Client: The target is an HTH tetR-type domain-containing protein from Vibrio, possibly one domain of it: MARITQQQKEENKANYNALIVKIFLAEGWSSVTYDRLAKETGLRKSTLQGYYPSNSDFAVALKGKIFPIIAATLDFSSKDTFIQSWERGLSQTEFSMVIRMFIANAAMKESHPQTKAGVTKLIELVAHKLPEENALQLIDSVMGTSVIKLLFAD

The starting nanobody, numbered sequentially along its chain like the target, is: QVQLQESGGGLVQAGGSLRLSCAASGNTSSILLTGWYRQAPGKEREFVASIGITGLIFYADSVKGRFTISRDNAKNTVYLQMNSLKPEDTAVYYCAVKSYSYSGSLSLKTYWGQGTQVTVSS

Structure prediction before any mutation:
């Protein structure tokens, strides 16, 4: 058992990834830490570092997990319903945590590739769903609104 | 700027297949997504399929299961494989890209090809 199989290692990582997503969506990115994961799993930090060598490696756990939340929250019937659903989404825990993460990552000197890909995919979705609109301009607008609303939340 | 060249159209019997190509040139590194649209005589231009730089793919309901969009990044070319063609697929097929453009500020612009005729006879 000191020599775990590749299959067991992948199963373990899938479980830890699910925990990361759960903590992130409930509490925000700042709560996703080695200390928190060690507490929840009972593992040593050194064991967790074998799965996630650095904090930036936690973000890989979110791959494929946040886009469905965005798509399910937003109403693409029109420009107006898109904006309204975005603004209502800012009051929902999971959607707001995703948007907070995008904003926080953009404020970093160097942004994470996973966040860049997520935002790019959102722009693609809007461009497809609202083809008569300028998707970039629309995203700029709702992201700007998000910064202001989230700044004065709580 | 981005220039687009469609090819692969033609006349085909119902049930047949065609493969359309959209070759992009110019500032191709700024392309966000590429789409295929079609316009039959007397009808409005309608969406057919699209593929984004992230790999996100969409199809119109009328072509799902029959058409497949793909991209060859080395050739800057997007393909539309059209199988099980029906007379109602007859149209001019247009390639379009949405591309980032910077001219004092960042914007998103659409560039259109000239179109290629697809005719499906019964």
């Amino acid at each position: 058992m000191a020599r775990i199989t590749q299959q067991q290692k992948e199963e373990n990582k899938a479980n830890y990834n699910a925990l990361i997503v759960k903590i992130f969506l409930a509490e925000g990115w700042s709560s996703v830490t080695y200390d928190r994961l060690a507490k929840e799993t009972g593992l040593r930090k050194s064991t967790l570092q074998g799965y996630y060598p650095s904090n930036s490696d936690f973000a890989v756990a979110l791959k494929g997990k946040i886009f469905p939340i965005i798509a399910a929250t937003l109403d693409f019937s029109s420009k107006d319903t898109f904006i309204q659903s975005w603004e209502r989404g800012l009051s929902q825990t999971e959607f707001s945590m995703v948007i907070r993460m995008f904003i926080a990552n953009a404020a970093m000197k160097e942004s994470h590739p996973q966040t860049k890909a997520g935002v790019t995919k959102l722009i693609e979705l809007v461009a497809h769903k609202l083809p008569e609109e300028n998707a970039l301009q629309l995203i700029d607008s709702v992201m700007g609104t998000s910064v202001i609303k989230l700044l004065f939340a709580d | 700027q981005v220039q687009l060249q469609e090819s692969g159209g033609g006349l085909v019997q119902a049930g047949g297949s065609l493969r359309l190509s959209c070759a992009a040139s110019g500032n191709t590194s700024s392309i966000l997504l590429t789409g295929w649209y079609r316009q039959a005589p007397g009808k409005e231009r309608e969406f057919v399929a699209s593929i984004g730089i992230t790999g996100l793919i969409f199809y119109a309901d009328s072509v799902k299961g029959r058409f497949t969009i793909s991209r060859d990044n080395a050739k800057n070319t997007v393909y539309l494989q059209m199988n099980s063609l029906k007379p109602e697929d007859t149209a001019v097929y247009y390639c379009a890209v949405k591309s980032y453009s910077y001219s004092g500020s960042l914007s998103l612009k659409t560039y259109w090809g000239q179109g290629t005729q697809v005719t499906v006879s019964s």

Consultant: All structures and outcomes here are computed predictions, with no experimental check.

Client: Could L56Q with F58L give the binder a tighter hold on the target?

Consultant: No, the predicted hold is much looser. In the parent sequence, CDR2's L56 lies against target K121 and L125, and F58 against target L125 and H128. The variant has no reliable placement. A polar glutamine and a smaller leucine may cover this patch poorly, though their effects can't be separated.

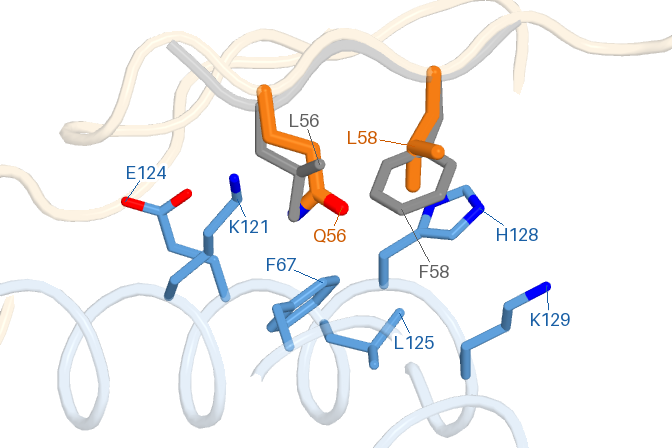
L56Q and F58L overlaid on the parent's pose near target K121, L125 and H128, with old side chains gray, new ones orange and target residues blue. Only one of the repeated predictions is pictured each time, with dashes for its possible hydrogen bonds; only those that persist from model to model count as bonds in the text.

Client: Does F58G with S107E make the binder stickier?

Consultant: No, it is predicted to be far less sticky, with no dependable pose. Glycine removes the ring covering target L125 and H128, while glutamate puts a charge where CDR3's S107 grazes the hydrophobic target L136. Either could be costly.

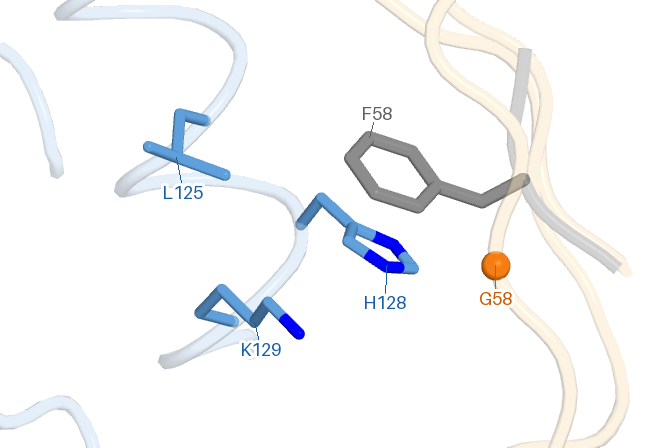
F58G beside target L125, H128 and K129.

Client: Where does G52R with I53V land relative to the parent sequence?

Consultant: Far below it in the predictions. In CDR2, G52 just reaches target E124, and I53 hydrogen-bonds to that residue through its backbone. The variant's pose is uncertain. Valine has the same backbone groups, so I suspect arginine crowds the loop, but this pair can't establish that.

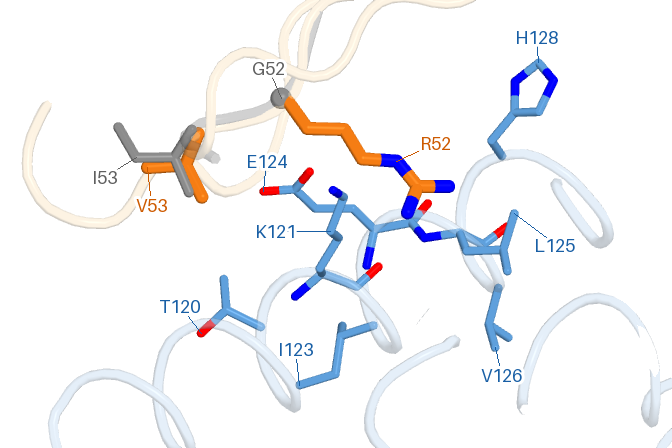
G52R and I53V overlaid on the parent's pose around target E124.

Client: Would L32V hurt the binder's grip?

Consultant: Yes, it is predicted to weaken binding. CDR1's L32 rests on target I123 and E124, whereas valine only brushes E124. Binder L56 gains contact with target F67, evidently too little to compensate. Leucine's extra reach seems to matter.

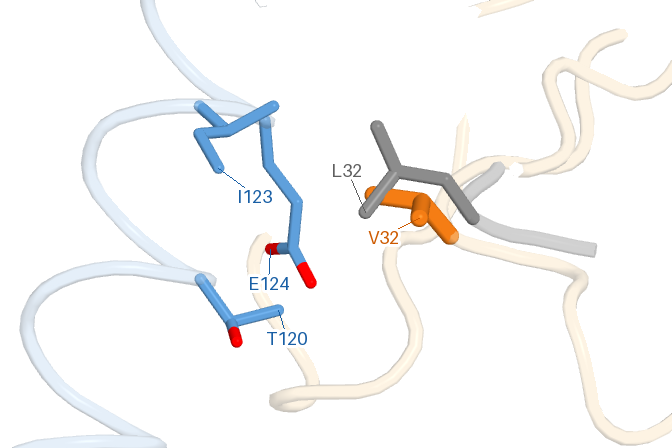
L32V beside target T120, I123 and E124.

Client: Is L32K with F58T likely to hurt the interaction?

Consultant: Yes, the prediction is much worse, with no settled pose. Lysine could in principle pair with target E124, but it also brings charge beside the nonpolar target I123. Threonine offers target L125 and H128 far less surface than phenylalanine. Both packing sites may suffer.

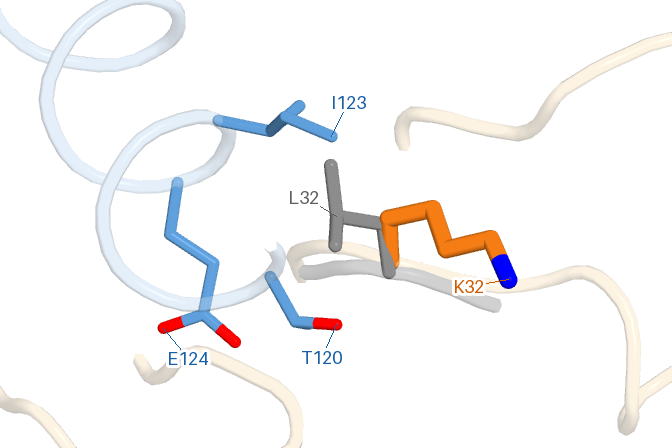
L32K overlaid on the parent's pose near target I123 and E124.

Client: Identify the impact of L33W with F58Y on binding strength.

Consultant: Predicted strength drops sharply, and the placement becomes unreliable. CDR1's L33 only skims target E124 and A127, and tryptophan may not fit there. Tyrosine keeps the ring that meets target L125 and H128, but its hydroxyl needs room and a partner. Neither replacement can be singled out.

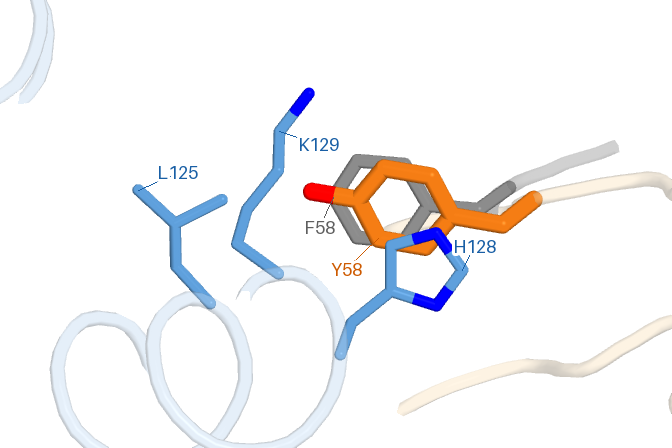
F58Y beside target L125, H128 and K129.

Client: Could L56W with L108R tighten the hold?

Consultant: No, the modelled hold is far looser, without a trustworthy pose. Tryptophan adds bulk where binder L56 meets target K121 and L125. Arginine adds length and charge where CDR3's L108 lightly touches target N134, A135 and L136. Crowding at either site is plausible.

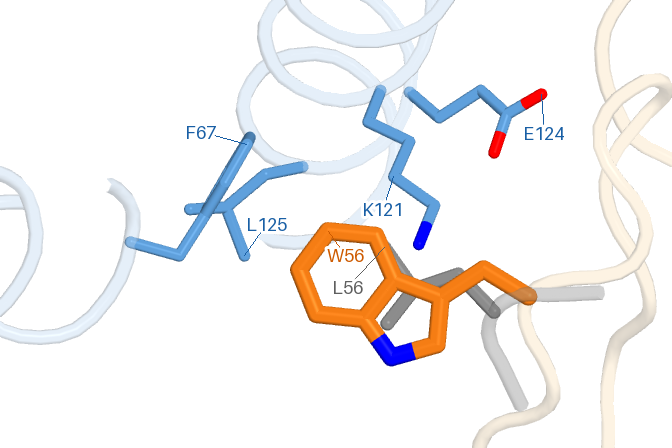
L56W among target F67, K121, E124 and L125.

Client: Does T54K make the binder stickier?

Consultant: No, it is expected to be much less sticky. CDR2's T54 nestles against target T120, K121 and E124, hydrogen-bonding to E124 through both backbone and side chain. With lysine, no clear pose emerges. Losing the short hydroxyl side chain probably matters, and the new positive charge may also repel target K121.

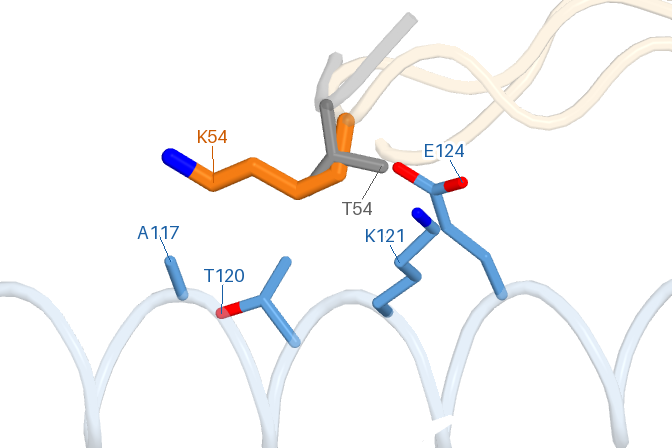
T54K among target A117, T120, K121 and E124.

Client: Where does G52H land against the parent sequence?

Consultant: Far below it in predicted binding, with an unresolved pose. Binder G52 makes only slight contact with target E124, yet replacing it alone is enough for a large loss. As the arginine variant also hints, this spot may lack room for a big side chain or need glycine's backbone flexibility.

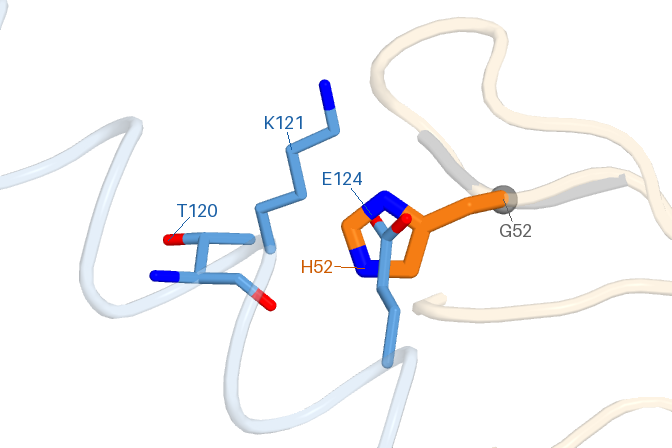
G52H overlaid on the parent's pose near target T120, K121 and E124.

Client: Would T54H with L108Q hurt the grip?

Consultant: Yes, binding is predicted to weaken. Histidine keeps threonine's packing and backbone hydrogen bond but loses the side-chain bond to target E124. Glutamine goes beyond leucine's light touch, packing on target N134 and hydrogen-bonding to the backbone of target A135.

Elsewhere, binder L33, L56 and Y100 gain packing on target A127, F67 and I123 respectively, while binder K98 leaves A127. The lost hydrogen bond may outweigh the gains, which would fit T54K, though two replacements are involved.

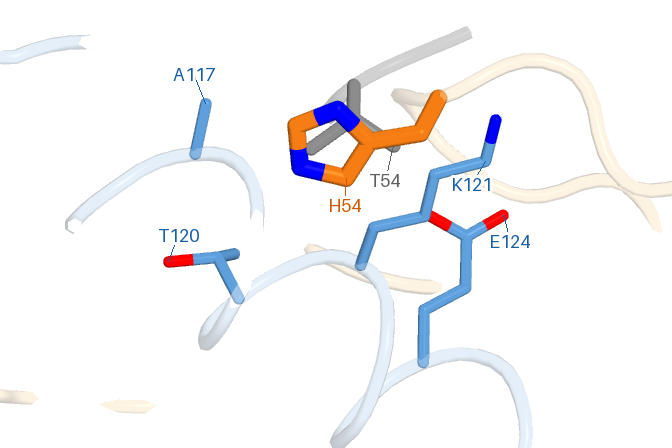
T54H among target A117, T120, K121 and E124.

Client: Is L106F with L108V likely to hurt the interaction?

Consultant: Yes, the computed loss is large, and the binder has no convincing placement. Both CDR3 leucines meet target L136, with L106 making the fuller contact. One side chain grows and the other shrinks, so shape may be the problem, since both stay hydrophobic.

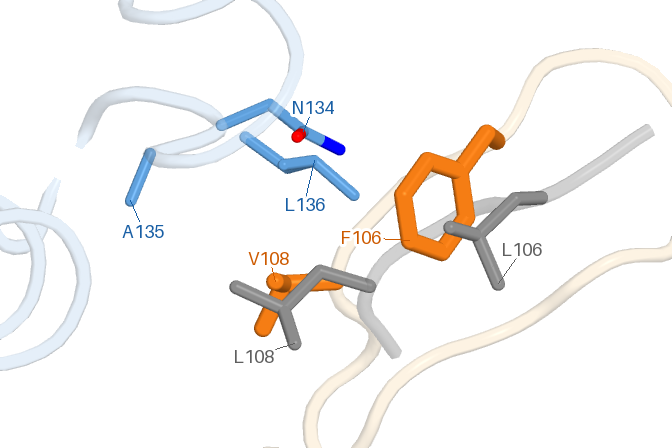
L106F and L108V beside target N134, A135 and L136.

Client: What does L32V with F58Y do to binding strength?

Consultant: Predicted strength falls steeply. L32V alone gives up packing on target I123 and costs less, keeping a pose. Adding tyrosine leaves the pose in doubt, so at least in this combination, the extra hydroxyl seems unwelcome near target L125 and H128.

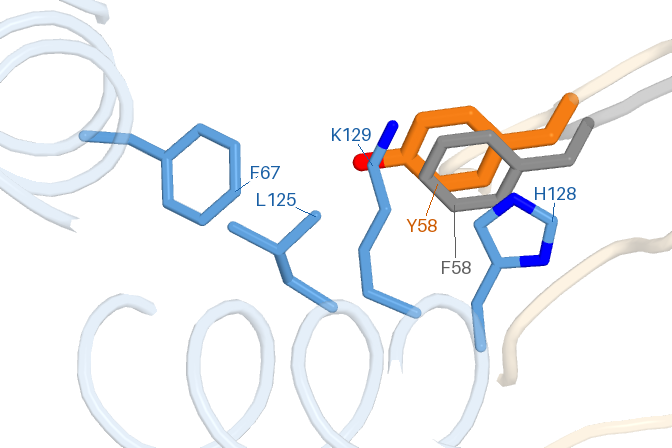
F58Y near target F67, L125, H128 and K129.

Client: Could F58V give a tighter hold?

Consultant: No, the predicted hold is much looser, with no reliable pose. This isolates binder position 58. Valine is hydrophobic but probably too short to span target L125 and H128. Together with the other variants here, it suggests a need for phenylalanine's broad, nonpolar ring.

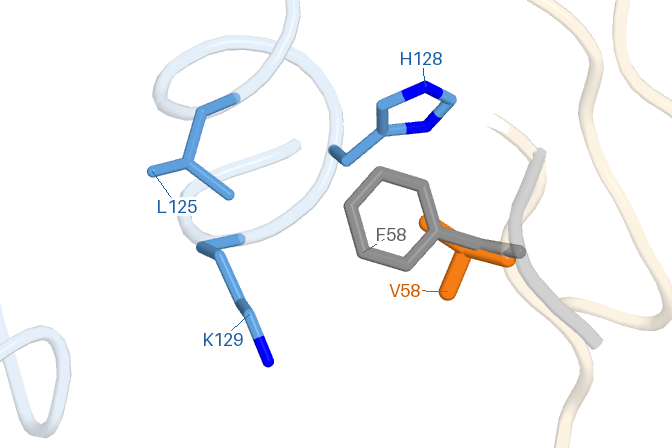
F58V beside target L125, H128 and K129.

Client: Does Y102F with L106P make the binder stickier?

Consultant: Yes, it is predicted to be stickier, and it becomes the parent sequence. CDR3's Y102 has no consistent target contact, whereas phenylalanine grazes target L136. Proline keeps leucine's packing on that same residue. Binder S107 now rests on target Q137 and binder L56 on target E124, while binder K98 loses target A127.

Proline may steady the loop, and phenylalanine may suit the nonpolar surface, but the credit belongs to the pair.

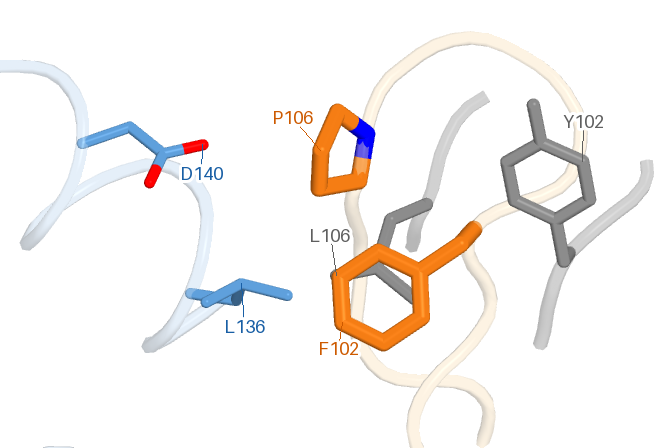
Y102F and L106P near target L136 and D140.

Client: Where does I53S with S105R land relative to this parent sequence?

Consultant: Above it in the predictions, so both replacements carry forward. Serine keeps isoleucine's backbone hydrogen bond to target E124 and adds one from its hydroxyl. CDR3's S105 has no lasting contact, but arginine lies along target Q137, hydrogen-bonds to its backbone and forms a salt bridge with target D140. Binder L33 loses some packing on E124.

Both new side chains suit acidic partners, and either or both may explain the gain.

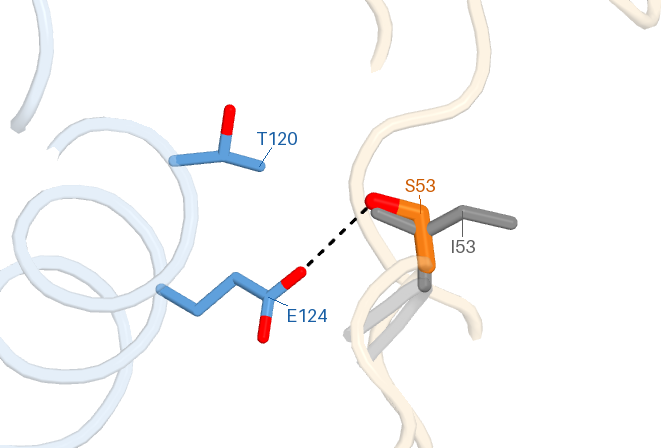
I53S beside target T120 and E124.

Client: Would G52R with S107R hurt the grip?

Consultant: Yes, predicted binding is far weaker, and the pose is uncertain. Arginine again takes glycine's place beside target E124, and the result fits the earlier losses there. The other arginine may disturb the contact of binder S107 with target Q137, but its share is unknown.

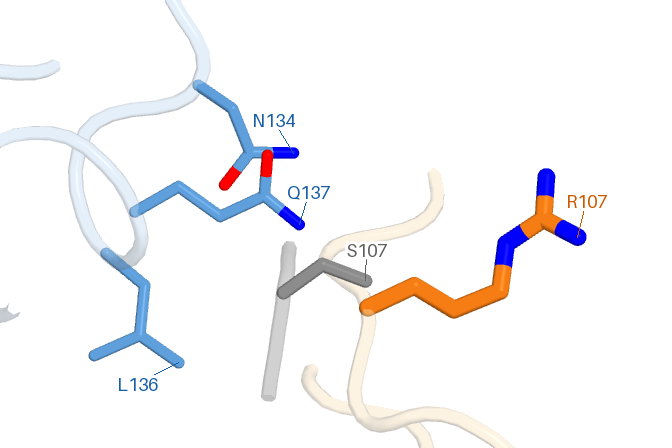
S107R overlaid on the parent's pose near target N134, L136 and Q137.

Client: Is L33M likely to hurt the interaction?

Consultant: No, it is predicted to help, and it is kept. Methionine touches target E124 and A127 only lightly, just as leucine does. Its flexible chain might fit more comfortably, but the contacts don't explain the gain.

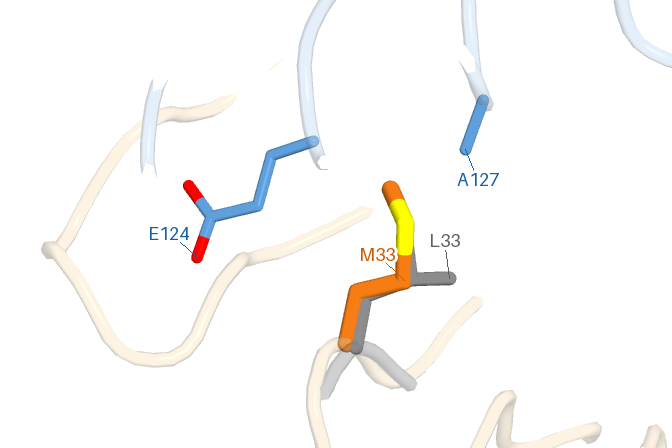
L33M beside target E124 and A127.

Client: Which design is best overall?

Consultant: The one carrying L33M, I53S, Y102F, S105R and L106P, which has a confidently modelled interface and is predicted to bind far better than the start: QVQLQESGGGLVQAGGSLRLSCAASGNTSSILMTGWYRQAPGKEREFVASIGSTGLIFYADSVKGRFTISRDNAKNTVYLQMNSLKPEDTAVYYCAVKSYSFSGRPSLKTYWGQGTQVTVSS

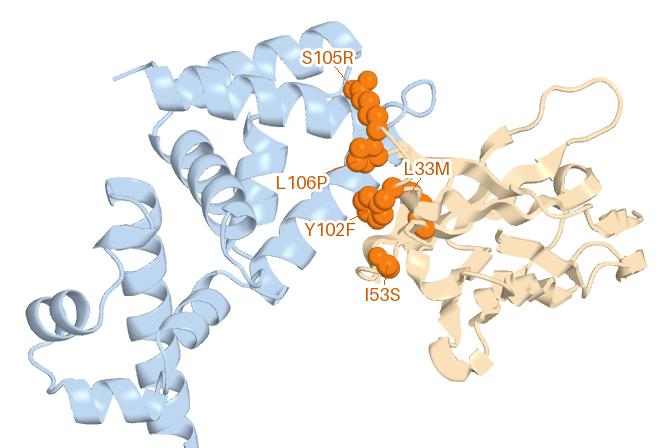
The whole final complex, with the target pale blue, the binder pale orange and side chains that differ from the start as orange spheres.

Client: What does this target want from a binder?

Consultant: The predictions favor coverage of two neighboring patches. On the helix running through target T120 to H128, E124 takes hydrogen bonds from small hydroxyl-bearing residues, binder S53 and T54, with glycine kept at 52. Nonpolar side chains surround them: binder L32 on target E124, L56 on target K121 and L125, F58 on target L125 and H128, and framework F47 on target H128. Methionine is favored at binder 33.

At the second patch, binder Y100, P106 and L108 cover target L136, and the backbone of L108 hydrogen-bonds to target N134. Binder S107 rests on target Q137, while binder R105 supplies a long, positive side chain for target D140. The support for S53, F102, R105 and P106 comes only from paired replacements.

The predictions argue against bulk at binder 52, shortening L32, losing the hydroxyl of T54 and replacing F58, even with tyrosine. Changes at binder 56, 107 and 108 appear only in losing pairs, so they call for caution without being ruled out.